# Fitting a helical minibinder to TraJ

A surface built from helices can ask for two kinds of chemistry at once. On the bacterial conjugal transfer regulator TraJ, the site considered here placed leucine, isoleucine, methionine and tryptophan side chains beside glutamates and lysines. The problem for a 67-residue minibinder was to fit a surface where some groups shed water readily and others give it up only at a cost.

The target sequence was: MDDGKQVTRKSSPPIKVYCLPDEKEQIEAQARAAGLSSAAYLRQLGLGFEVRGILDYEKVDELAKISADLGRLGGLLKMWLSNDERLQQFSEAQIEKTIKVAMERIEEGQEEMRRVMQTVLMQQR

The starting binder was: SPFSFATPEEGTEGVLDLVEEGADAAEVADLLEFLIEADRSGELRYSPRVRRAIRTLARLFRKSANQ

Predicted structure:
């Protein structure tokens, strides 16, 4: 018995996975969504590890965008409601328009989040 | 849902808190409309510029809530 040697991945024969072009593309997309190479993704799945997919990445990214937009809106509201000097150079109409645009961006982000969640729920059926 | 604030600043801070928490536009509008009434009744006092800001924001958030 050879007790002193270690087998590495590079020293082992690989498993070949033949794919149609569409299958390869889908596997590569799933690996990217999980932050893994295709080889690592397939190995984890084959060993029975759970790999969290597209929902977690898209949800986290969209929540971060919405949170940043809400913080920006909050800062504008704080300045206006406290009569901040930094707004003296702008008319009330300009401030109103800026706030309206910010509110529209937040609404669009929240709608996209709902659409992403709806799509993922249908895929999990 | 009745609101209760000790100072005008607490009222406007409440608006900021709701917005930053991502509250529904209807909830934000409800609070802003409460501040308008509290200012009119004398319970809370806002300067003319802040009063106009509150009224404009109430219009914007109410319109958003109705979409």
């Amino acid at each position: 018995m050879d007790d002193g040697k270690q087998v590495t991945r590079k020293s082992s024969p690989p498993i070949k996975v033949y794919c149609l072009p569409d299958e390869k593309e889908q596997i590569e997309a799933q690996a990217r969504a999980a932050g893994l190479s295709s080889a690592a993704y397939l190995r984890q799945l084959g060993l029975g590890f759970e790999v969290r997919g597209i929902l977690d990445y898209e949800k986290v990214d969209e929540l971060a965008k919405i949170s940043a937009d809400l913080g920006r809106l909050g800062g504008l509201l704080k300045m206006w409601l406290s009569n901040d000097e930094r707004l003296q150079q702008f008319s009330e109409a300009q401030i109103e328009k800026t706030i309206k645009v910010a509110m529209e961006r937040i609404e669009e982000g929240q709608e996209e989040m709902r659409r992403v969640m709806q799509t993922v729920l249908m895929q999990q059926r | 849902s009745p609101f209760s604030f000790a100072t005008p600043e607490e009222g406007t801070e409440g608006v900021l808190d709701l917005v930053e928490e991502g509250a529904d536009a209807a909830e934000v509008a409800d609070l802003l409309e409460f501040l308008i009434e509290a200012d009119r009744s004398g319970e809370l006092r806002y300067s003319p510029r802040v009063r106009r800001a509150i009224r404009t924001l109430a219009r914007l958030f109410r319109k958003s809530a109705n979409q």

All structures and effects on binding described here were computed, and none was tested by experiment.

In the starting model, the binder's first helix lay against target residues L73, L77, K78 and L81, while its third helix reached from the target's W80 and N83 to M103 and E107. Each design made one swap in the parent sequence, meaning the highest-ranked sequence up to that point.

## 1. V15->L

V15, in the binder's first helix, only grazed the target's L81. With leucine in its place, predicted affinity fell sharply, and valine was kept. The variant could not be placed reliably on the target. So marginal a contact did not explain the loss, although the larger side chain may have crowded the interface or the binder's own core.

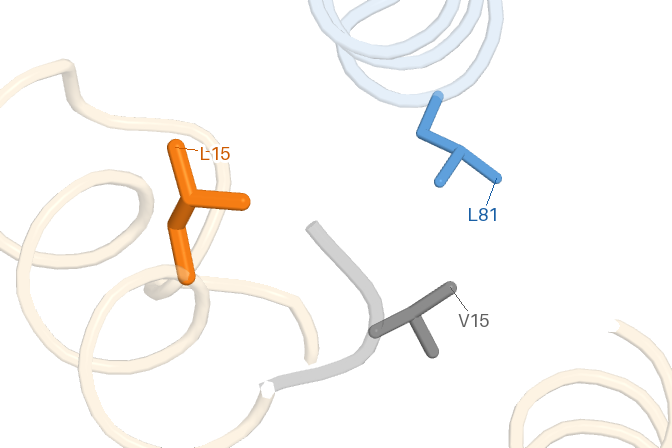
V15->L is overlaid on the parent pose near target L81, with the old side chain in gray, the new one in orange and the target residue in blue. Each close-up shows one of several predicted models, with close polar atoms joined by dashes; a bond that most other predictions lack is treated as absent in the text.

## 2. L16->E

The neighboring binder residue, L16, rested against the target's L77 and K78. Glutamate here was strongly disfavored by the calculation and was dropped. No dependable binding geometry emerged. Although a carboxylate can pair with lysine, the cost of pressing a charge against L77 probably outweighed any such attraction.

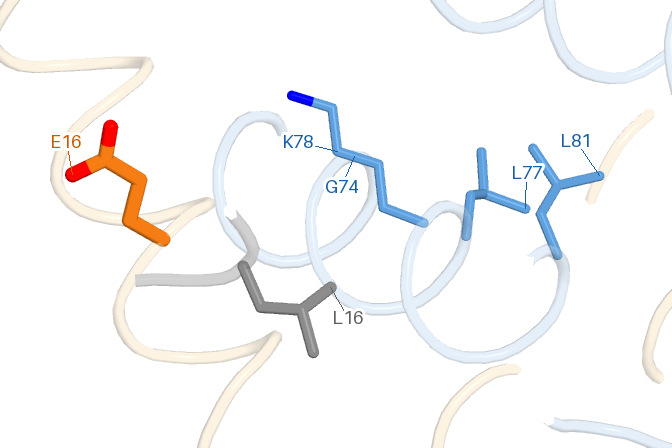
L16->E is shown with target G74, L77, K78 and L81.

## 3. F61->M

In the binder's third helix, F61 leaned on the target's M103. The methionine design ranked lower, so phenylalanine stayed. The modeled placement became uncertain. Since both side chains are nonpolar, the broad, rigid ring may have supplied a shape that a flexible chain could not.

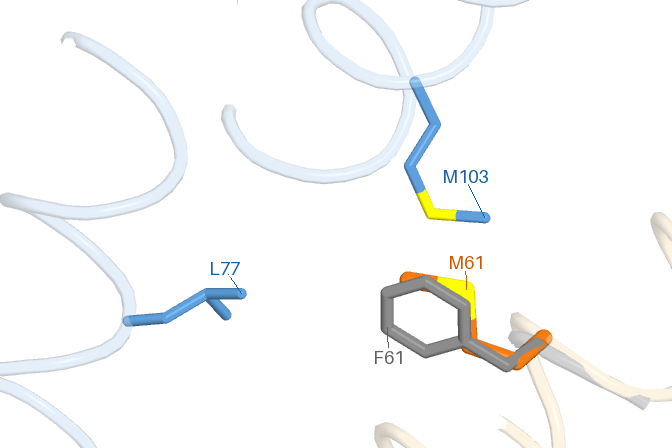
F61->M is shown beside target L77 and M103.

## 4. R49->K

Binder R49, also in the third helix, touched the target's N83 and formed a hydrogen bond with it. A swap to lysine left predicted affinity about the same, and the parent sequence stood. Lysine still touched N83 but made no hydrogen bond, which suggested that this bond contributed little.

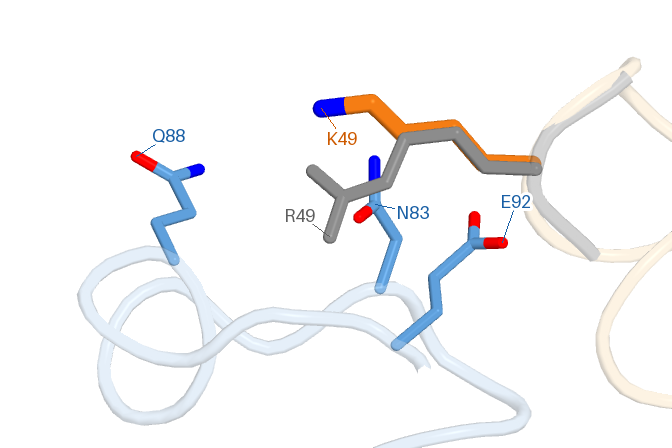
R49->K appears with target N83, Q88 and E92.

## 5. A53->R

One turn along, binder A53 set its methyl group against the target's W80. When arginine replaced it, predicted affinity rose greatly, and this design became the parent sequence.

R53 kept the W80 contact, formed hydrogen bonds to the W80 backbone and to target N83, and made a salt bridge with target E92. Binder L60 also gained contact with target I99. Arginine's hydrocarbon stem and charged tip plausibly suited this boundary between nonpolar and polar surface, though the comparison could not separate the new bonds from a broader improvement in how the helix sat.

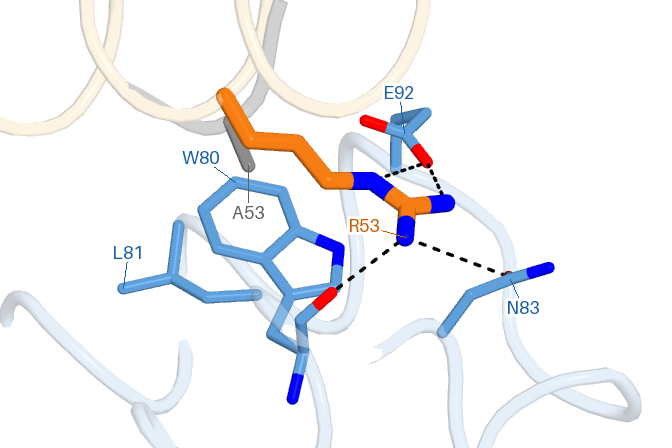
A53->R is shown among target W80, L81, N83 and E92.

## 6. L60->E

Binder L60, in the third helix, now lay against the target's I99 and M103. The design carrying glutamate there ranked far lower and was set aside. Its model gave no trustworthy arrangement of the partners. The likely cause was the replacement of a hydrocarbon contact with a strongly hydrated group.

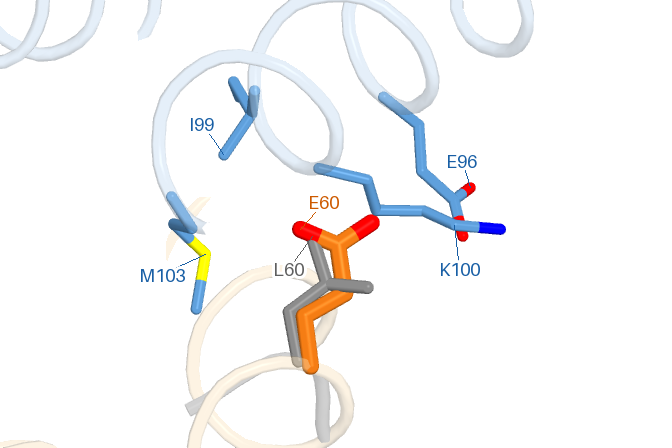
L60->E is overlaid on the parent pose with target E96, I99, K100 and M103.

## 7. L57->Y

L57 of the binder's third helix nestled among the target's L77, W80, L81 and I99. Tyrosine caused a steep fall in predicted affinity, and leucine was retained. The complex could no longer be modeled with confidence. A long, rigid ring ending in a hydroxyl probably matched neither the shape nor the polarity of this nonpolar cluster.

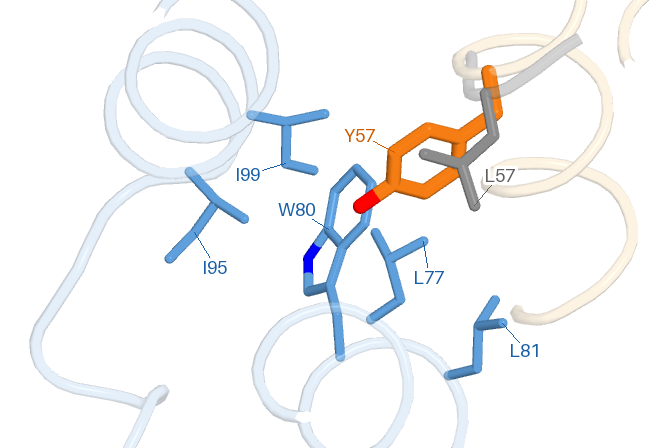
L57->Y is overlaid on the parent pose among target L77, W80, L81, I95 and I99.

## 8. L16->V

Binder L16, in contact with the target's L77 and K78, was next shortened to valine. The swap was favored by the calculation and joined R53 in the parent sequence.

V16 held both contacts and added target G74, while binder R49 stopped resting against target N83 but kept its hydrogen bond. Glycine leaves a shallow spot on a helix, and a shorter nonpolar side chain may have let the binder settle closer to it while still covering L77.

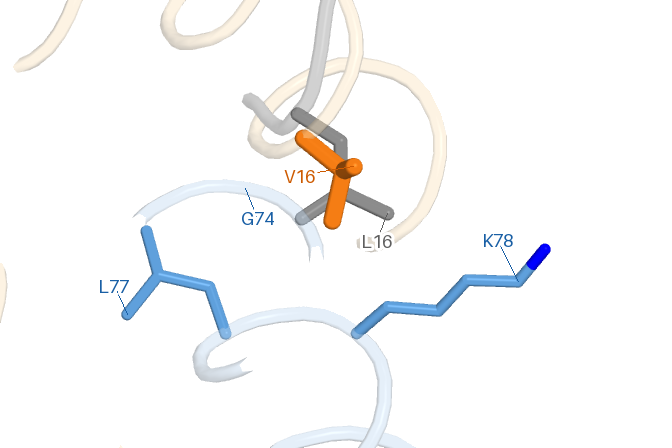
L16->V is shown facing target G74, L77 and K78.

## 9. L60->Q

In the new parent sequence, binder L60 touched the target's K100 and M103. Glutamine at this position ranked far lower and was not kept. No well-defined complex was predicted. Because glutamine is neutral, charge alone was unlikely to explain the glutamate result, and loss of nonpolar character fitted both.

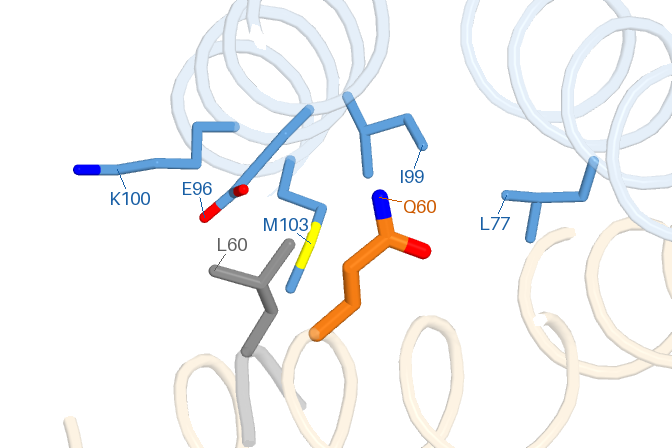
L60->Q is overlaid on the parent pose with target L77, E96, I99, K100 and M103.

## 10. R53->A

Binder R53, which engaged the target's W80, N83 and E92, was returned to alanine. Predicted affinity scarcely moved, and arginine remained in the parent sequence.

A53 touched only W80, but binder R52 formed a salt bridge with E92 and binder V15 settled against target L81. These contacts may have compensated. The large advantage of arginine in design 5 thus appeared to depend on context, since it was not seen once V16 was present.

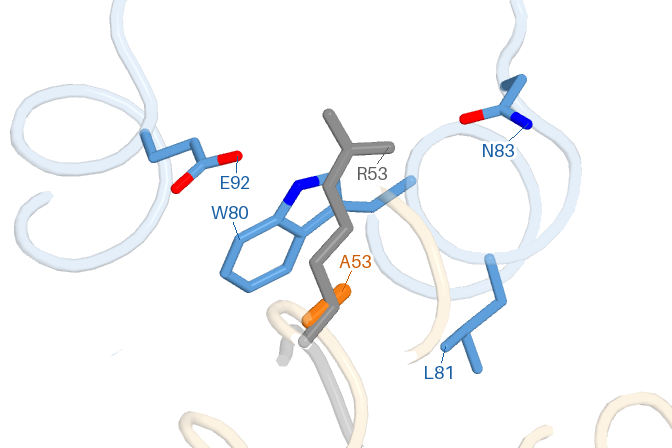
R53->A is shown with target W80, L81, N83 and E92.

## 11. R53->P

The same arginine, with its links to target W80, N83 and E92, was then exchanged for proline. The design ranked about level with the parent sequence, which was retained.

P53 lay against W80. Binder R52 again paired with E92, and binder V15 and R49 gained close contact with target L81 and N83, respectively. Proline often disturbs a helix, but its position near the start of this one may have limited the cost.

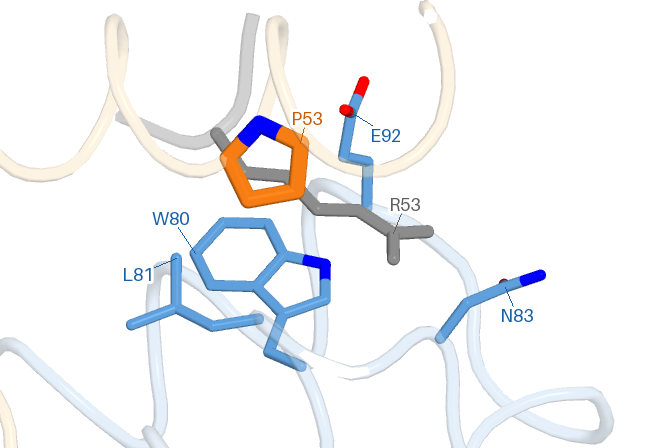
R53->P appears alongside target W80, L81, N83 and E92.

## 12. L57->R

Binder L57 still sat among the target's L77, W80, L81 and I99 when arginine was tried in its place. The calculation strongly disfavored the swap, and leucine stayed. The binder had no reliable position in the model. As with tyrosine, a larger side chain with a polar end probably fitted poorly, here with the added cost of burying a charge.

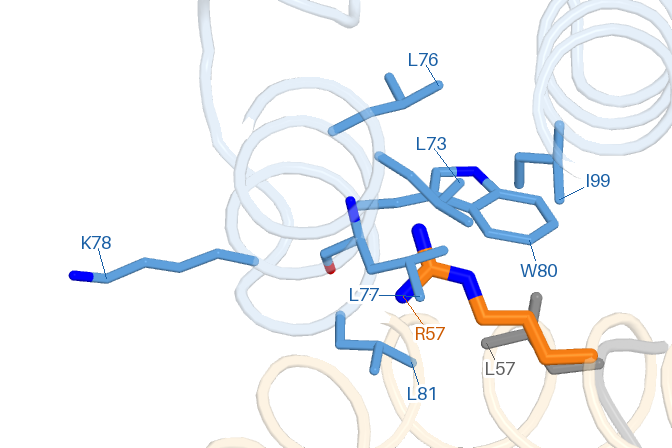
L57->R is overlaid on the parent pose among target L73, L76, L77, K78, W80, L81 and I99.

## 13. R52->N

R52, in the binder's third helix, made only glancing contact with the target's E92. Asparagine brought no appreciable change in predicted affinity and was not adopted. N52 had no persistent partner on the target. With binder R53 already paired to E92, the neighboring arginine was probably dispensable.

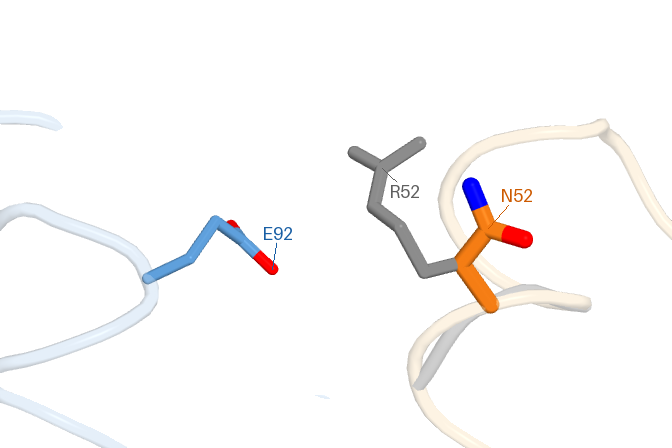
R52->N is shown near target E92.

## 14. R49->Q

Binder R49 was hydrogen-bonded to the target's N83. Glutamine there was neither favored nor disfavored, leaving the parent sequence unchanged. Its amide also formed a hydrogen bond to N83. Together with the lysine design, this suggested that the position did not specifically need arginine.

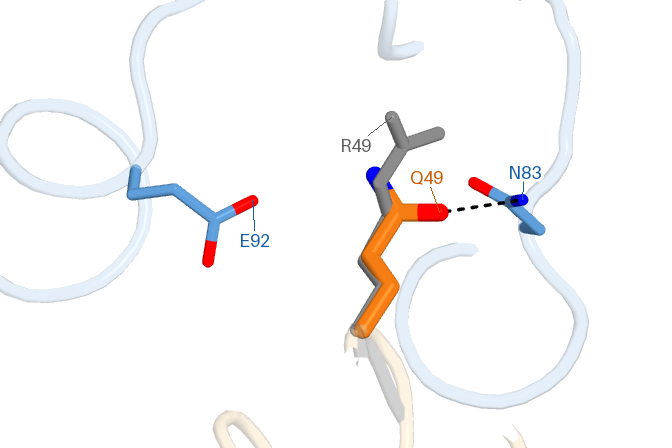
R49->Q is shown with target N83 and E92.

## 15. T12->W

T12, in the binder's first helix, rested on the target's L81. The tryptophan design ranked about the same, and threonine was kept. W12 spread across target K78, L81 and S82, while binder V50 lost its contact with L81. The added surface may simply have offset what was lost.

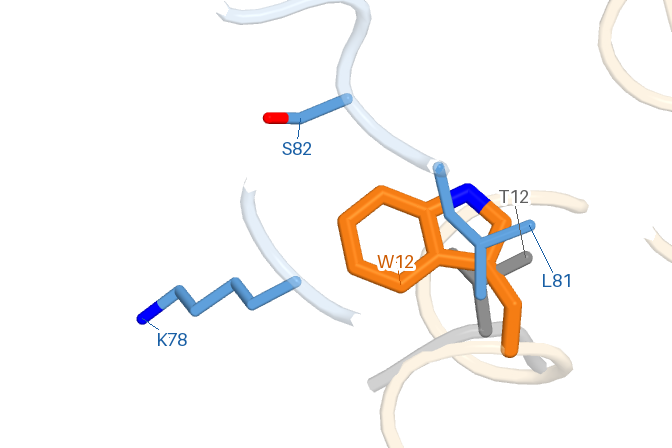
T12->W appears beside target K78, L81 and S82.

## 16. L60->F

Binder L60, lying against the target's K100 and M103, was enlarged to phenylalanine. Predicted affinity held roughly steady, so leucine remained. The ring reached target E96 and I99 as well as K100 and M103, but binder R59 lost its salt bridge with E96. Set beside the glutamate and glutamine designs, this implied that nonpolar character mattered more here than exact size.

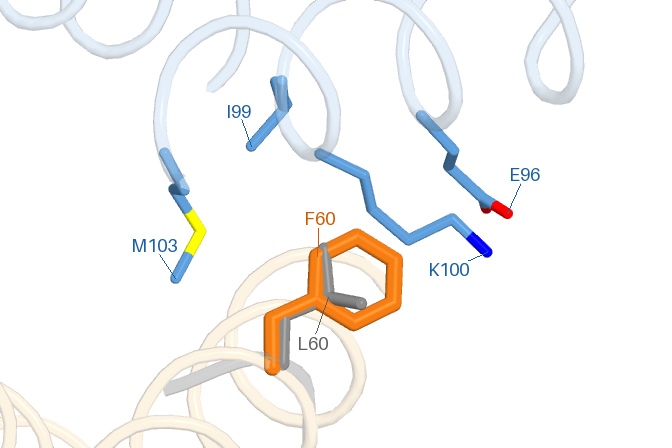
L60->F is shown against target E96, I99, K100 and M103.

## 17. R53->W

Tryptophan was next tried in place of binder R53, the partner of target W80, N83 and E92. Predicted affinity fell a long way, and the swap was discarded.

W53 lay against target E92 and I95 and no longer met W80. Binder T56 also lost W80, and binder V50 lost target L81, although binder V15 gained L81 and binder R52 paired with E92. The bulky ring probably disrupted the fit around W80, a contact that alanine, proline and arginine had all preserved.

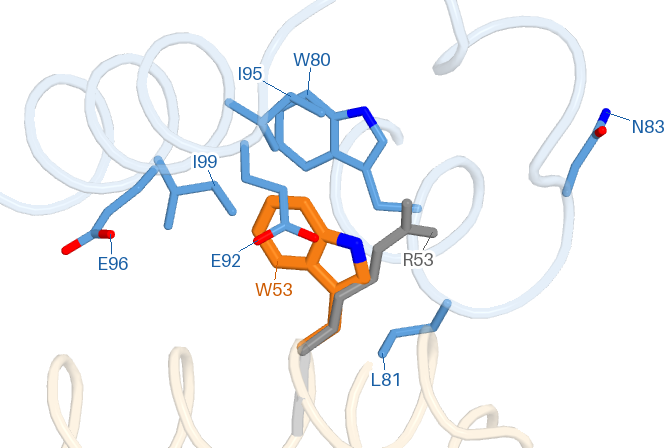
R53->W is shown among target W80, L81, N83, E92, I95, E96 and I99.

## 18. R53->I

Binder R53, spanning target W80, N83 and E92, was replaced by isoleucine. This design ranked close to the parent sequence and did not displace it.

I53 touched target W80 and L81. Binder R49 took over the hydrogen bond to the W80 backbone and leaned on N83, while binder R52 paired with E92. Against these gains, binder V50 lost L81, and binder L57 lost both L81 and target I99. Continued coverage of W80, with neighbors supplying the polar contacts, may have balanced the losses.

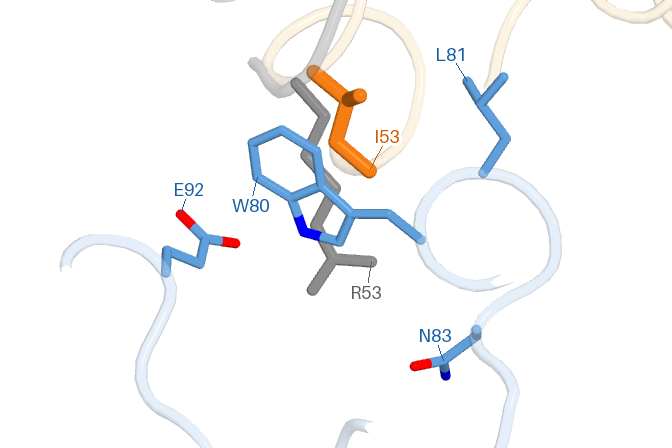
R53->I is shown with target W80, L81, N83 and E92.

## The resulting binder

The best sequence overall was design 8, which carried A53->R and L16->V. It ranked far higher than the start, and its interface was predicted with confidence.

Its sequence was: SPFSFATPEEGTEGVVDLVEEGADAAEVADLLEFLIEADRSGELRYSPRVRRRIRTLARLFRKSANQ

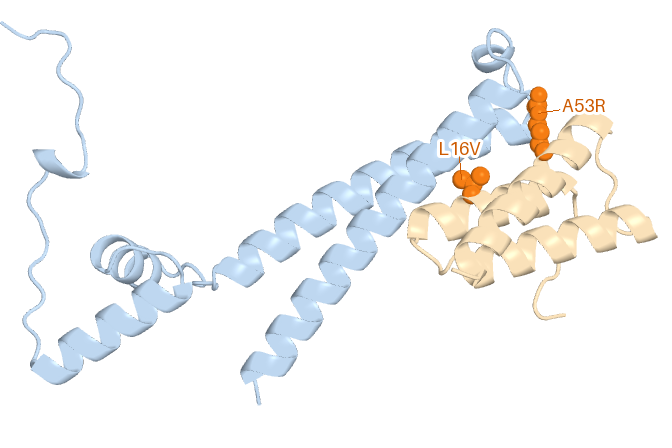
The final complex is shown with the target in pale blue, the binder in pale orange and the changed side chains, V16 and R53, as orange spheres.

## What the site asked of a binder

The predictions favored a closely fitted nonpolar center. On the binder's third helix, that meant leucine at 57 against target L77, W80, L81 and I99, leucine or phenylalanine at 60 against target K100 and M103, and phenylalanine over methionine at 61. On the first helix, compact valines were preferred to leucines at 15 and 16, with V16 facing target G74, L77 and K78.

At binder position 53, the calculation favored a side chain that stayed against target W80. Arginine also reached target N83 and E92, but with V16 present, alanine, proline and isoleucine served about as well, each with binder R52 taking up E92. Binder positions 12, 49 and 52 tolerated the swaps tried, and touching more of the target did not by itself raise predicted affinity.

The changes to avoid, by these predictions, were charged or polar groups at binder positions 16, 57 and 60, and excess bulk at 15, 53 and 57.